Fitting a minibinder to a histone-like DNA-binding protein

This site on a histone-like DNA-binding protein poses a problem of shape and solvation. Aliphatic and aromatic side chains spread across its helices and strands, mixed with charged groups and exposed backbone. A binder has to cover that uneven, oily surface without stranding polar groups away from water.

The target sequence is: MTITKEKIAFMLNAELGFSKSLCEEVVNAVFTNILDIAKEQKLILKNFGSFEVKHKNSRPGINFHTKSQITIEPKNILRFVPSAKLKALINEND

The starting binder, 83 residues in four helices, is: SSSAIENELEKLLAKKLGPEKGRHLGRGIFLMLKEIAKSAAEELGVKIDEDESDEEILYEALRKLYKKNPDDAFAALDDFFNE

Folding the sequences together gives this model.
């Protein structure tokens, strides 16, 4: 099952009691605000991880259909980077 | 109920947006993280105990994803935020 913005808005409606329209606005505002903060500085969640914008420079790549070298275009992506504490916690044995 | 993750999100967002919006967005972001991680774990055939707290569901889902594929454990979050 693929999670979507619509499904998350439905869950927020159930959890917060806001209208479905307002919950859709909240979901969209989450993306906008995370991006805006991350463009200026890492959005750091203590002991969990950070959201950061990574700039992908132009670089060589391979078209795996043709096996030829291509140029991969630059772009900005949002990444979640887990903290060392989170990785230790989730890697613990019971 | 609130979690440490939710509280941290609220604090960071309240600085920019004020306490009311920070609280609501902090809760919303936390629930999004939980559902994305849970959905990704379930796609790998892992059952998640939904009787736990939301924070424990998030951590259990992340732990199961990490055990299955450490290099891709957080890929679902990246994919969702970059669609």
């Amino acid at each position: 099952m693929t999670i979507t913005k619509e499904k998350i808005a439905f869950m927020l409606n159930a959890e917060l009691g806001f209208s479905k329209s307002l919950c859709e606005e909240v979901v969209n505002a989450v993306f906008t605000n995370i991006l805006d903060i991350a463009k200026e500085q890492k959005l750091i969640l203590k002991n969990f991880g950070s959201f950061e914008v990574k700039h992908k420079n132009s670089r060589p790549g391979i078209n795996f259909h043709t096996k030829s070298q291509i140029t991969i275009e630059p772009k900005n992506i949002l990444r979640f980077v887990p903290s060392a504490k989170l990785k230790a916690l989730i890697n613990e044995n019971d | 109920s609130s979690s440490a993750i939710e509280n941290e999100l609220e604090k960071l967002l309240a600085k920019k947006l004020g306490p009311e919006k920070g609280r609501h967005l902090g809760r919303g972001i936390f629930l999004m993280l939980k559902e994305i991680a849970k959905s990704a774990a379930e796609e790998l055939g892992v059952k998640i105990d939904e009787d736990e707290s939301d924070e424990e569901i998030l951590y259990e889902a992340l732990r199961k994803l990490y055990k299955k594929n450490p290099d891709d454990a957080f890929a679902a979050l990246d994919d969702f935020f970059n669609e």

All structures and outcomes here are computed predictions, with no experiment behind them.

In the starting model, the binder's first helix lies along target L43 to F48, and its second meets helical residues such as target I8, M11 and V30. The third covers target F48, L86 and I90, and the fourth reaches the strand around target L78. Mutations are always in the binder, and each mutant is built on the running best.

Upon changing L to W at position 9 and H to W at position 24, the complex is predicted to form about as readily as before. In the first helix, W9 keeps leucine's contact with target L45 and adds I34, L43 and F51, while W24 in the second helix only grazes target F18. The wider coverage brings no net advantage, so the starting design remains the running best.

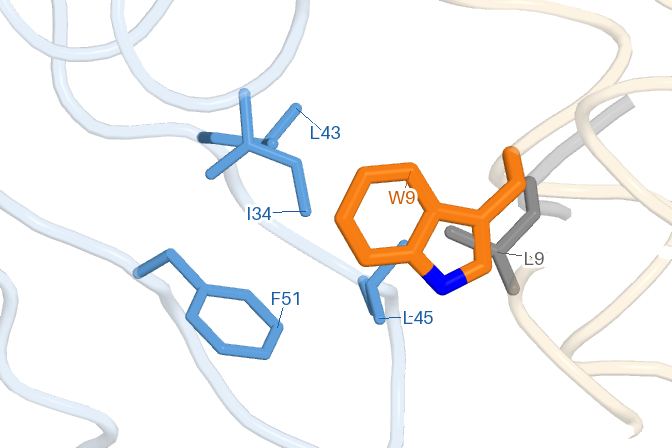
L to W at position 9, with the old side chain gray, the new one orange and target I34, L43, L45 and F51 blue. Only one of the repeated predictions is pictured each time, with dashes for its possible hydrogen bonds; a bond that most other predictions lack is treated as absent in the text.

Changing E to I at position 35 and D to S at position 78 favors predicted binding. In the second helix, I35 reaches target L12 as well as M11, plausibly suiting this nonpolar patch better than a carboxylate. In the fourth, S78 gives up contact with target R79 but keeps the hydrogen bond to the backbone of target F80. Either could be responsible, and both are carried forward.

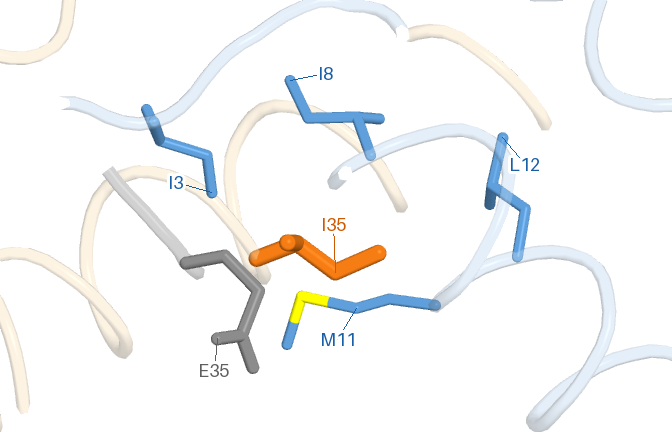
E to I at position 35, with target I3, I8, M11 and L12.

Relative to the running best, L to K at position 33 with E to A at position 43 is expected to bind far worse. These second-helix residues previously rested on target F51 and M1, respectively. The mutant cannot be placed reliably, so its contacts are unknown, though burying lysine's charge beside a phenylalanine is a likely cost. Neither mutation is kept.

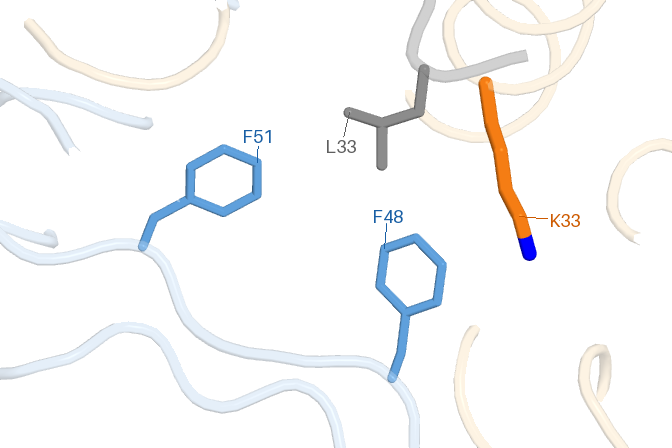
L to K at position 33, laid onto the earlier design's pose beside target F48 and F51.

With L to F at position 13 and E to Q at position 83 in place, predicted binding is stronger. The first-helix leucine only brushes target I37, whereas F13 lies against both N33 and I37. At the binder's tail, Q83 trades a salt bridge with target K5 for a hydrogen bond to the backbone of target I3. Binder E8 also gains a hydrogen bond to the backbone of target K46. Fuller packing and backbone recognition may both help, and this becomes the running best.

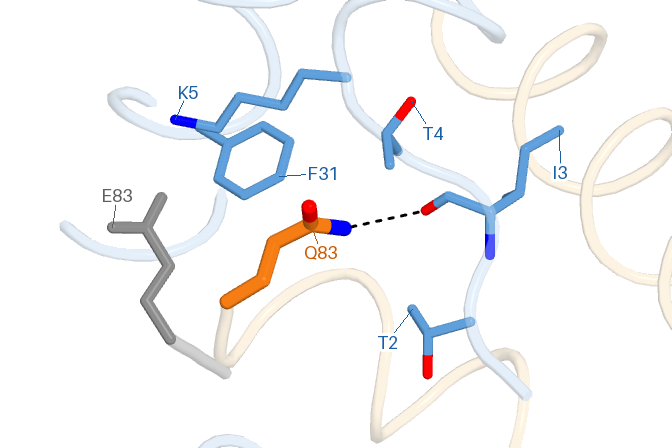
E to Q at position 83, with target T2, I3, T4, K5 and F31.

According to the model, R to V at position 63 with S to A at position 78 decreases binding. In the third helix, V63 retains target I90 but loses N93. A78 touches target R79 but, lacking a hydroxyl, forfeits the hydrogen bond to the target F80 backbone. These lost polar contacts may explain the decline, and the pair is dropped.

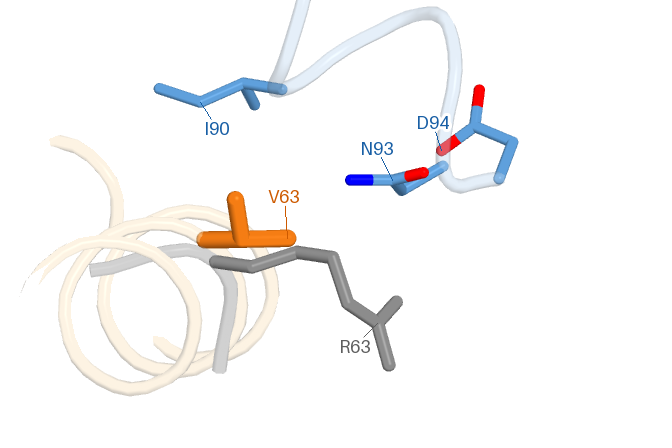
R to V at position 63, with target I90, N93 and D94.

Modeled next are L to F at position 9 and D to L at position 79, which appear to impair binding. F9 meets target L45 just as leucine does, and L79 loses aspartate's marginal contact with target T2. Binder E8 lets go of target L45 and the K46 backbone, perhaps because the neighboring ring shifts the first helix. The running best stands.

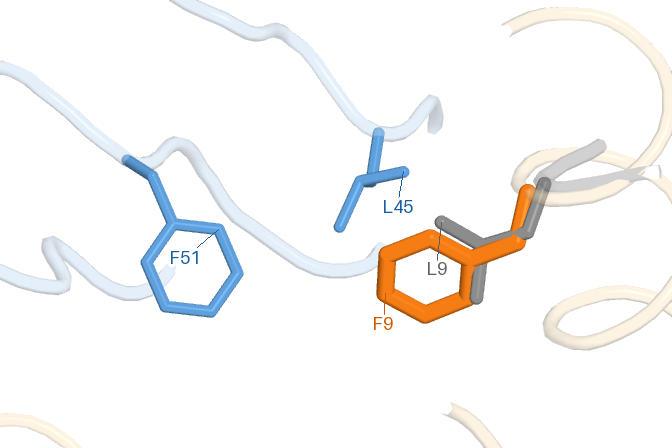
L to F at position 9, with target L45 and F51.

Upon changing L to A at position 77, the complex is predicted to form far less readily. This fourth-helix leucine sits against target F80, and with alanine no dependable binding arrangement emerges. A methyl group is probably too short to support the target's ring, so leucine stays.

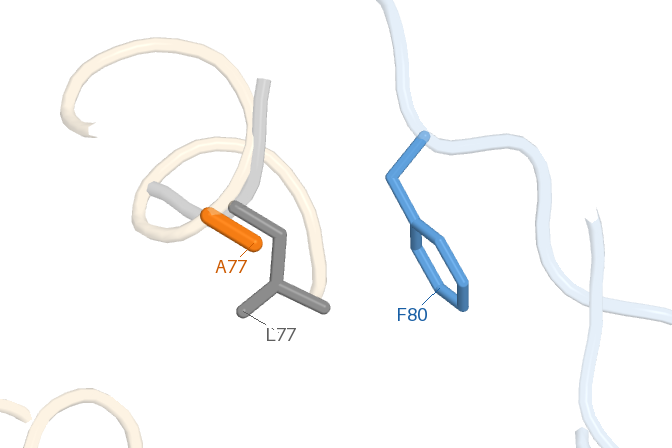
L to A at position 77, with target F80.

Changing F to S at position 13 and Y to I at position 59 disfavors binding in the model. S13 finds no lasting partner where phenylalanine covers target N33 and I37. In the third helix, I59 keeps target F48 but exchanges L86 for L89, and binder F74 also loses target L86. Removing either ring could be costly, and neither mutation is retained.

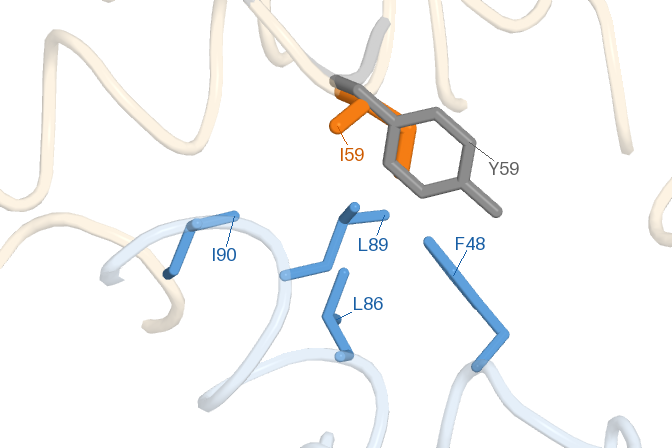
Y to I at position 59, with target F48, L86, L89 and I90.

Relative to the running best, L to F at position 25 is predicted to bind about the same. From the second helix, leucine contacts target A29, V30 and N33, and phenylalanine loses V30. Gains elsewhere, including binder F13 against target L43, may offset that loss. Leucine is kept.

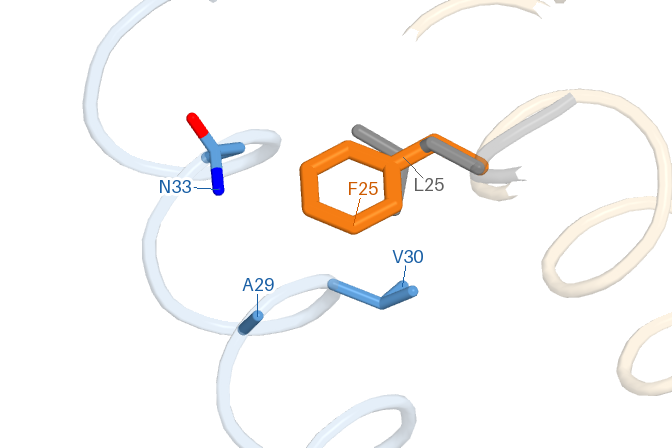
L to F at position 25, with target A29, V30 and N33.

With L to W at position 62 and F to L at position 81, computed binding is far weaker. W62 in the third helix reaches the same target residues as leucine, F48 and L86. L81 in the fourth keeps target F51 and L78 but loses V30, F31 and I34. The phenylalanine seems to span the gap between the target's helix and strands, although crowding by tryptophan could also contribute. Both mutations are discarded.

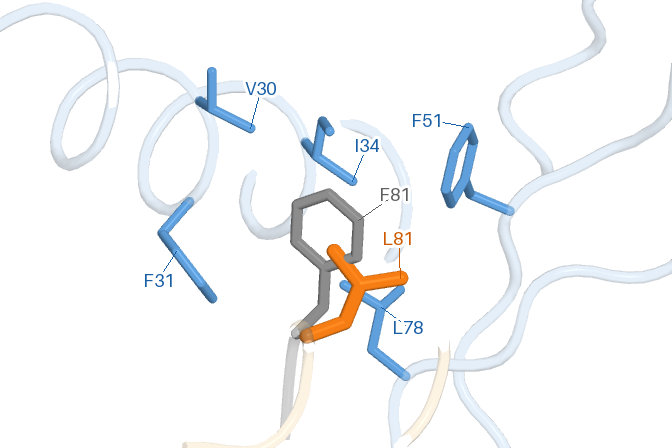
F to L at position 81, with target V30, F31, I34, F51 and L78.

According to the model, N to Y at position 82 decreases binding. At the end of the fourth helix, asparagine lies against target I77 and L78 and hydrogen bonds to the L78 backbone. Tyrosine keeps only the I77 contact, which suggests that a ring cannot replace a short amide matched to the strand. Asparagine stays.

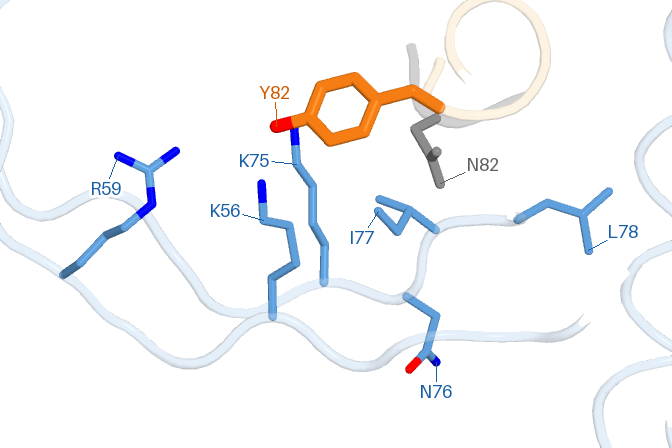
N to Y at position 82, with nearby target residues including N76, I77 and L78.

Here the model carries F to E at position 74 and F to L at position 80, and binding appears severely impaired. Binder F74 covers target F80, P82, L86 and I90, all of which glutamate abandons for a salt bridge with target R79. Binder F80 nestles among target I3, K5, I8 and F31, whereas leucine holds only I3. An ion pair seems poor compensation for so much fourth-helix packing, and the mutant is set aside.

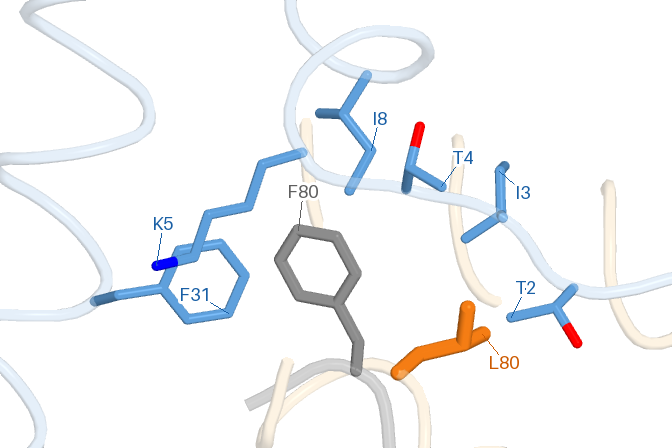
F to L at position 80, with target T2, I3, T4, K5, I8 and F31.

Upon changing L to I at position 12 and L to Y at position 77, the complex is predicted to form more readily. I12 in the first helix keeps target L43 and releases I37. Y77 still meets target F80, now ring against ring, which may improve the fit. Elsewhere, binder I36 gains target I8 and binder L62 gains target I90. The contributions cannot be separated, and both mutations enter the running best.

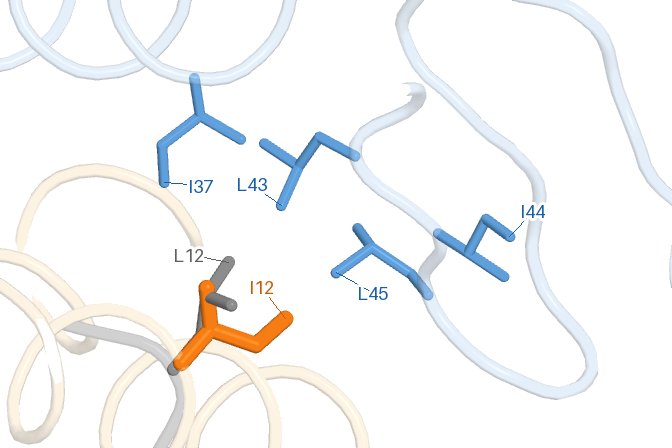
L to I at position 12, with target I37, L43, I44 and L45.

Changing I to L at position 12 and Y to S at position 66 disfavors predicted binding. The restored leucine touches target I37 instead of L43. In the third helix, S66 keeps target I90 and replaces tyrosine's packing on N91 with a hydrogen bond, while binder K67 loses its salt bridge to target D94. That helix may be less well seated, but the reversion could matter too. Neither is kept.

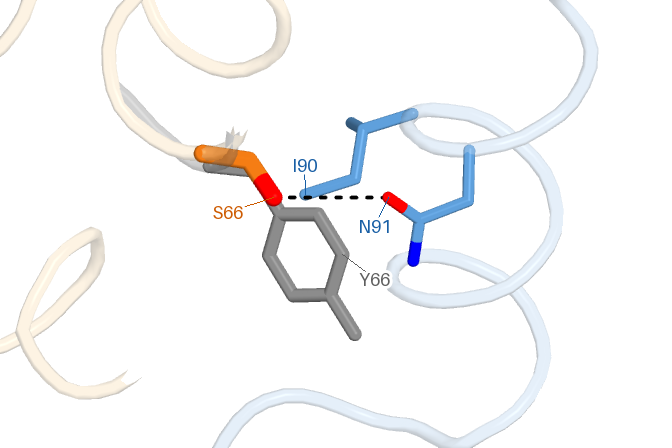
Y to S at position 66, with target I90 and N91.

Relative to the running best, Y to L at position 77 with F to L at position 81 is expected to bind worse. L77 maintains contact with target F80, but L81 again fails to reach target F31 and I34. This supports a need for the ring at position 81, though neither mutant carrying L81 isolates it. Both aromatics stay.

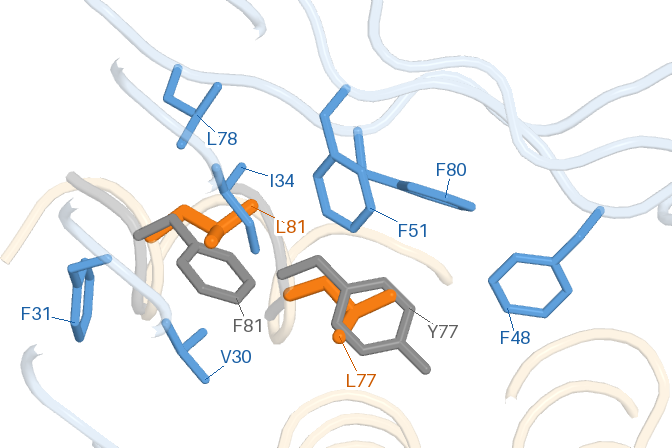
F to L at position 81 and Y to L at position 77, with target residues including F31, I34, F51, L78 and F80.

With H to L at position 24 in place, predicted binding is stronger. Histidine has no consistent partner, whereas leucine settles against target F18 and V26, though binder I35 and I36 shed some contacts further along the second helix. Since the earlier tryptophan only grazed F18, nonpolar shape seems to count for more than size. This becomes the running best.

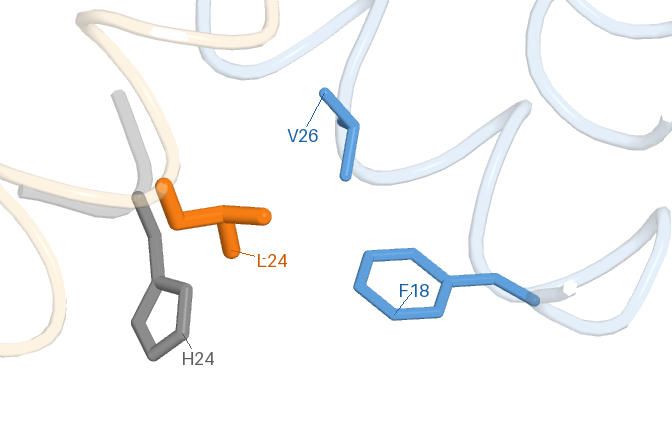
H to L at position 24, with target F18 and V26.

According to the model, I to A at position 29 increases binding. This second-helix alanine keeps target V30 and gives up I34, which binder F13 now reaches. Binder L25 shifts from target N33 to V26 and binder I36 regains target I8, although binder E8 loses its hydrogen bond. The smaller side chain may let its neighbors settle closer, and it is carried forward.

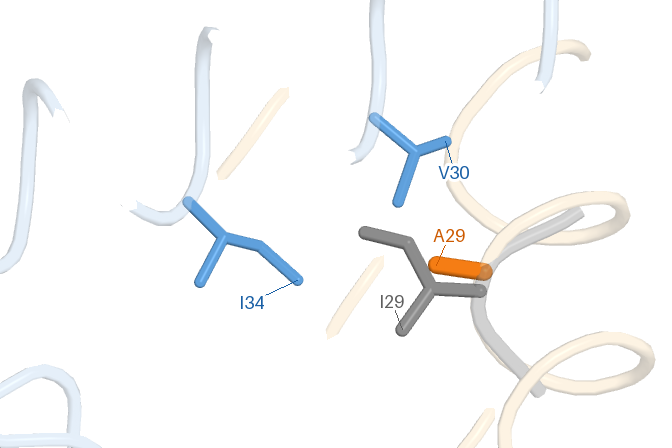
I to A at position 29, with target V30 and I34.

Modeled in this case is R to I at position 27, and it appears to leave binding essentially unaffected. Arginine in the second helix just skims target L16, while isoleucine packs against it. The contact may be too peripheral to matter, and arginine is retained.

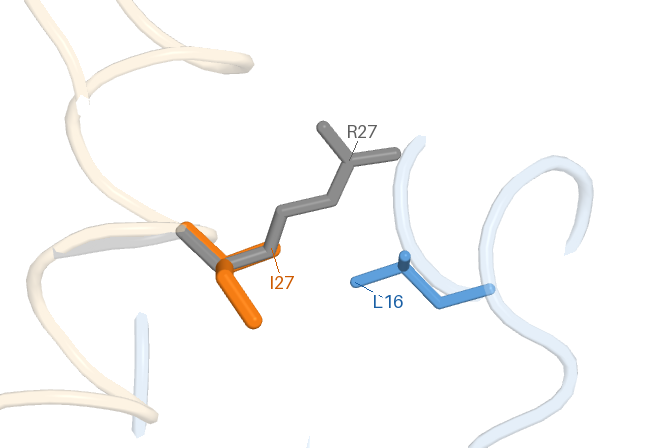
R to I at position 27, with target L16.

Upon changing F to T at position 13 and L to A at position 25, the complex is predicted to form far less readily. F13 covers target N33, I34 and I37, and L25 covers target V26, A29 and V30. Their replacements make only glancing contacts, and binder K16 loses its hold on target N33 and I37. Uncovering so much of one target helix probably explains the drop, and the pair is rejected.

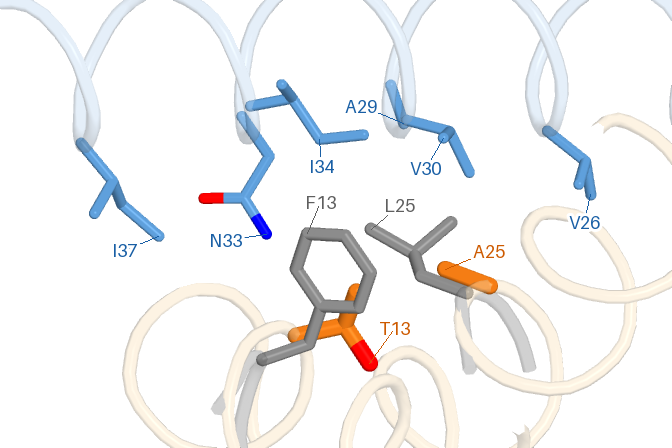
L to A at position 25 and F to T at position 13, with target V26, A29, V30, N33, I34 and I37.

The overall best is the mutant that introduced A29, which also carries I12, F13, L24, I35, Y77, S78 and Q83. Its interface is modeled with confidence, and it is predicted to bind far better than the start.

Its sequence is: SSSAIENELEKIFAKKLGPEKGRLLGRGAFLMLKIIAKSAAEELGVKIDEDESDEEILYEALRKLYKKNPDDAFAAYSDFFNQ

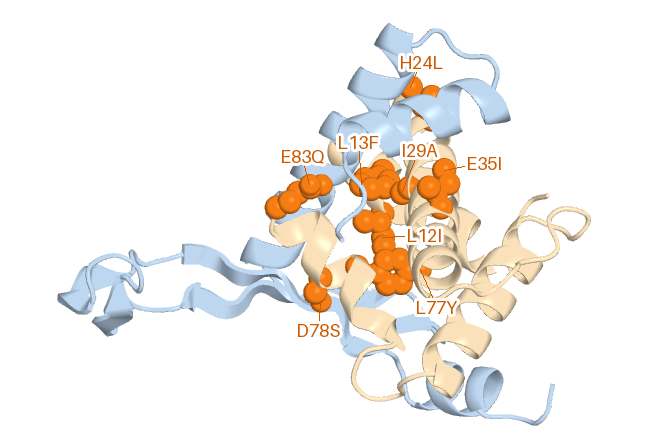
The whole final complex, with the target pale blue, the binder pale orange and side chains that differ from the start as orange spheres.

For this target, the predictions favor an aromatic fourth helix, with binder F74 and Y77 around target F80, binder F80 against target I8 and F31, and binder F81 bridging helix and strands. Position 77 accepts leucine but not alanine. The target helix from V26 to I37 is best covered by a ring at binder position 13, leucines at 24 and 25, and a small residue at 29. Binder I35 suits the patch around target M11, and tyrosines at 59 and 66 are worth keeping, although many of these preferences rest on paired mutations.

Around that core, the models favor polar residues at binder positions 78 and 82 that can hydrogen bond to the target's strand backbone. They argue against charge at packing positions such as 33 and 74, against shrinking the large hydrophobic anchors, and against adding bulk for its own sake, which brings no predicted gain at positions 9, 25 or 62.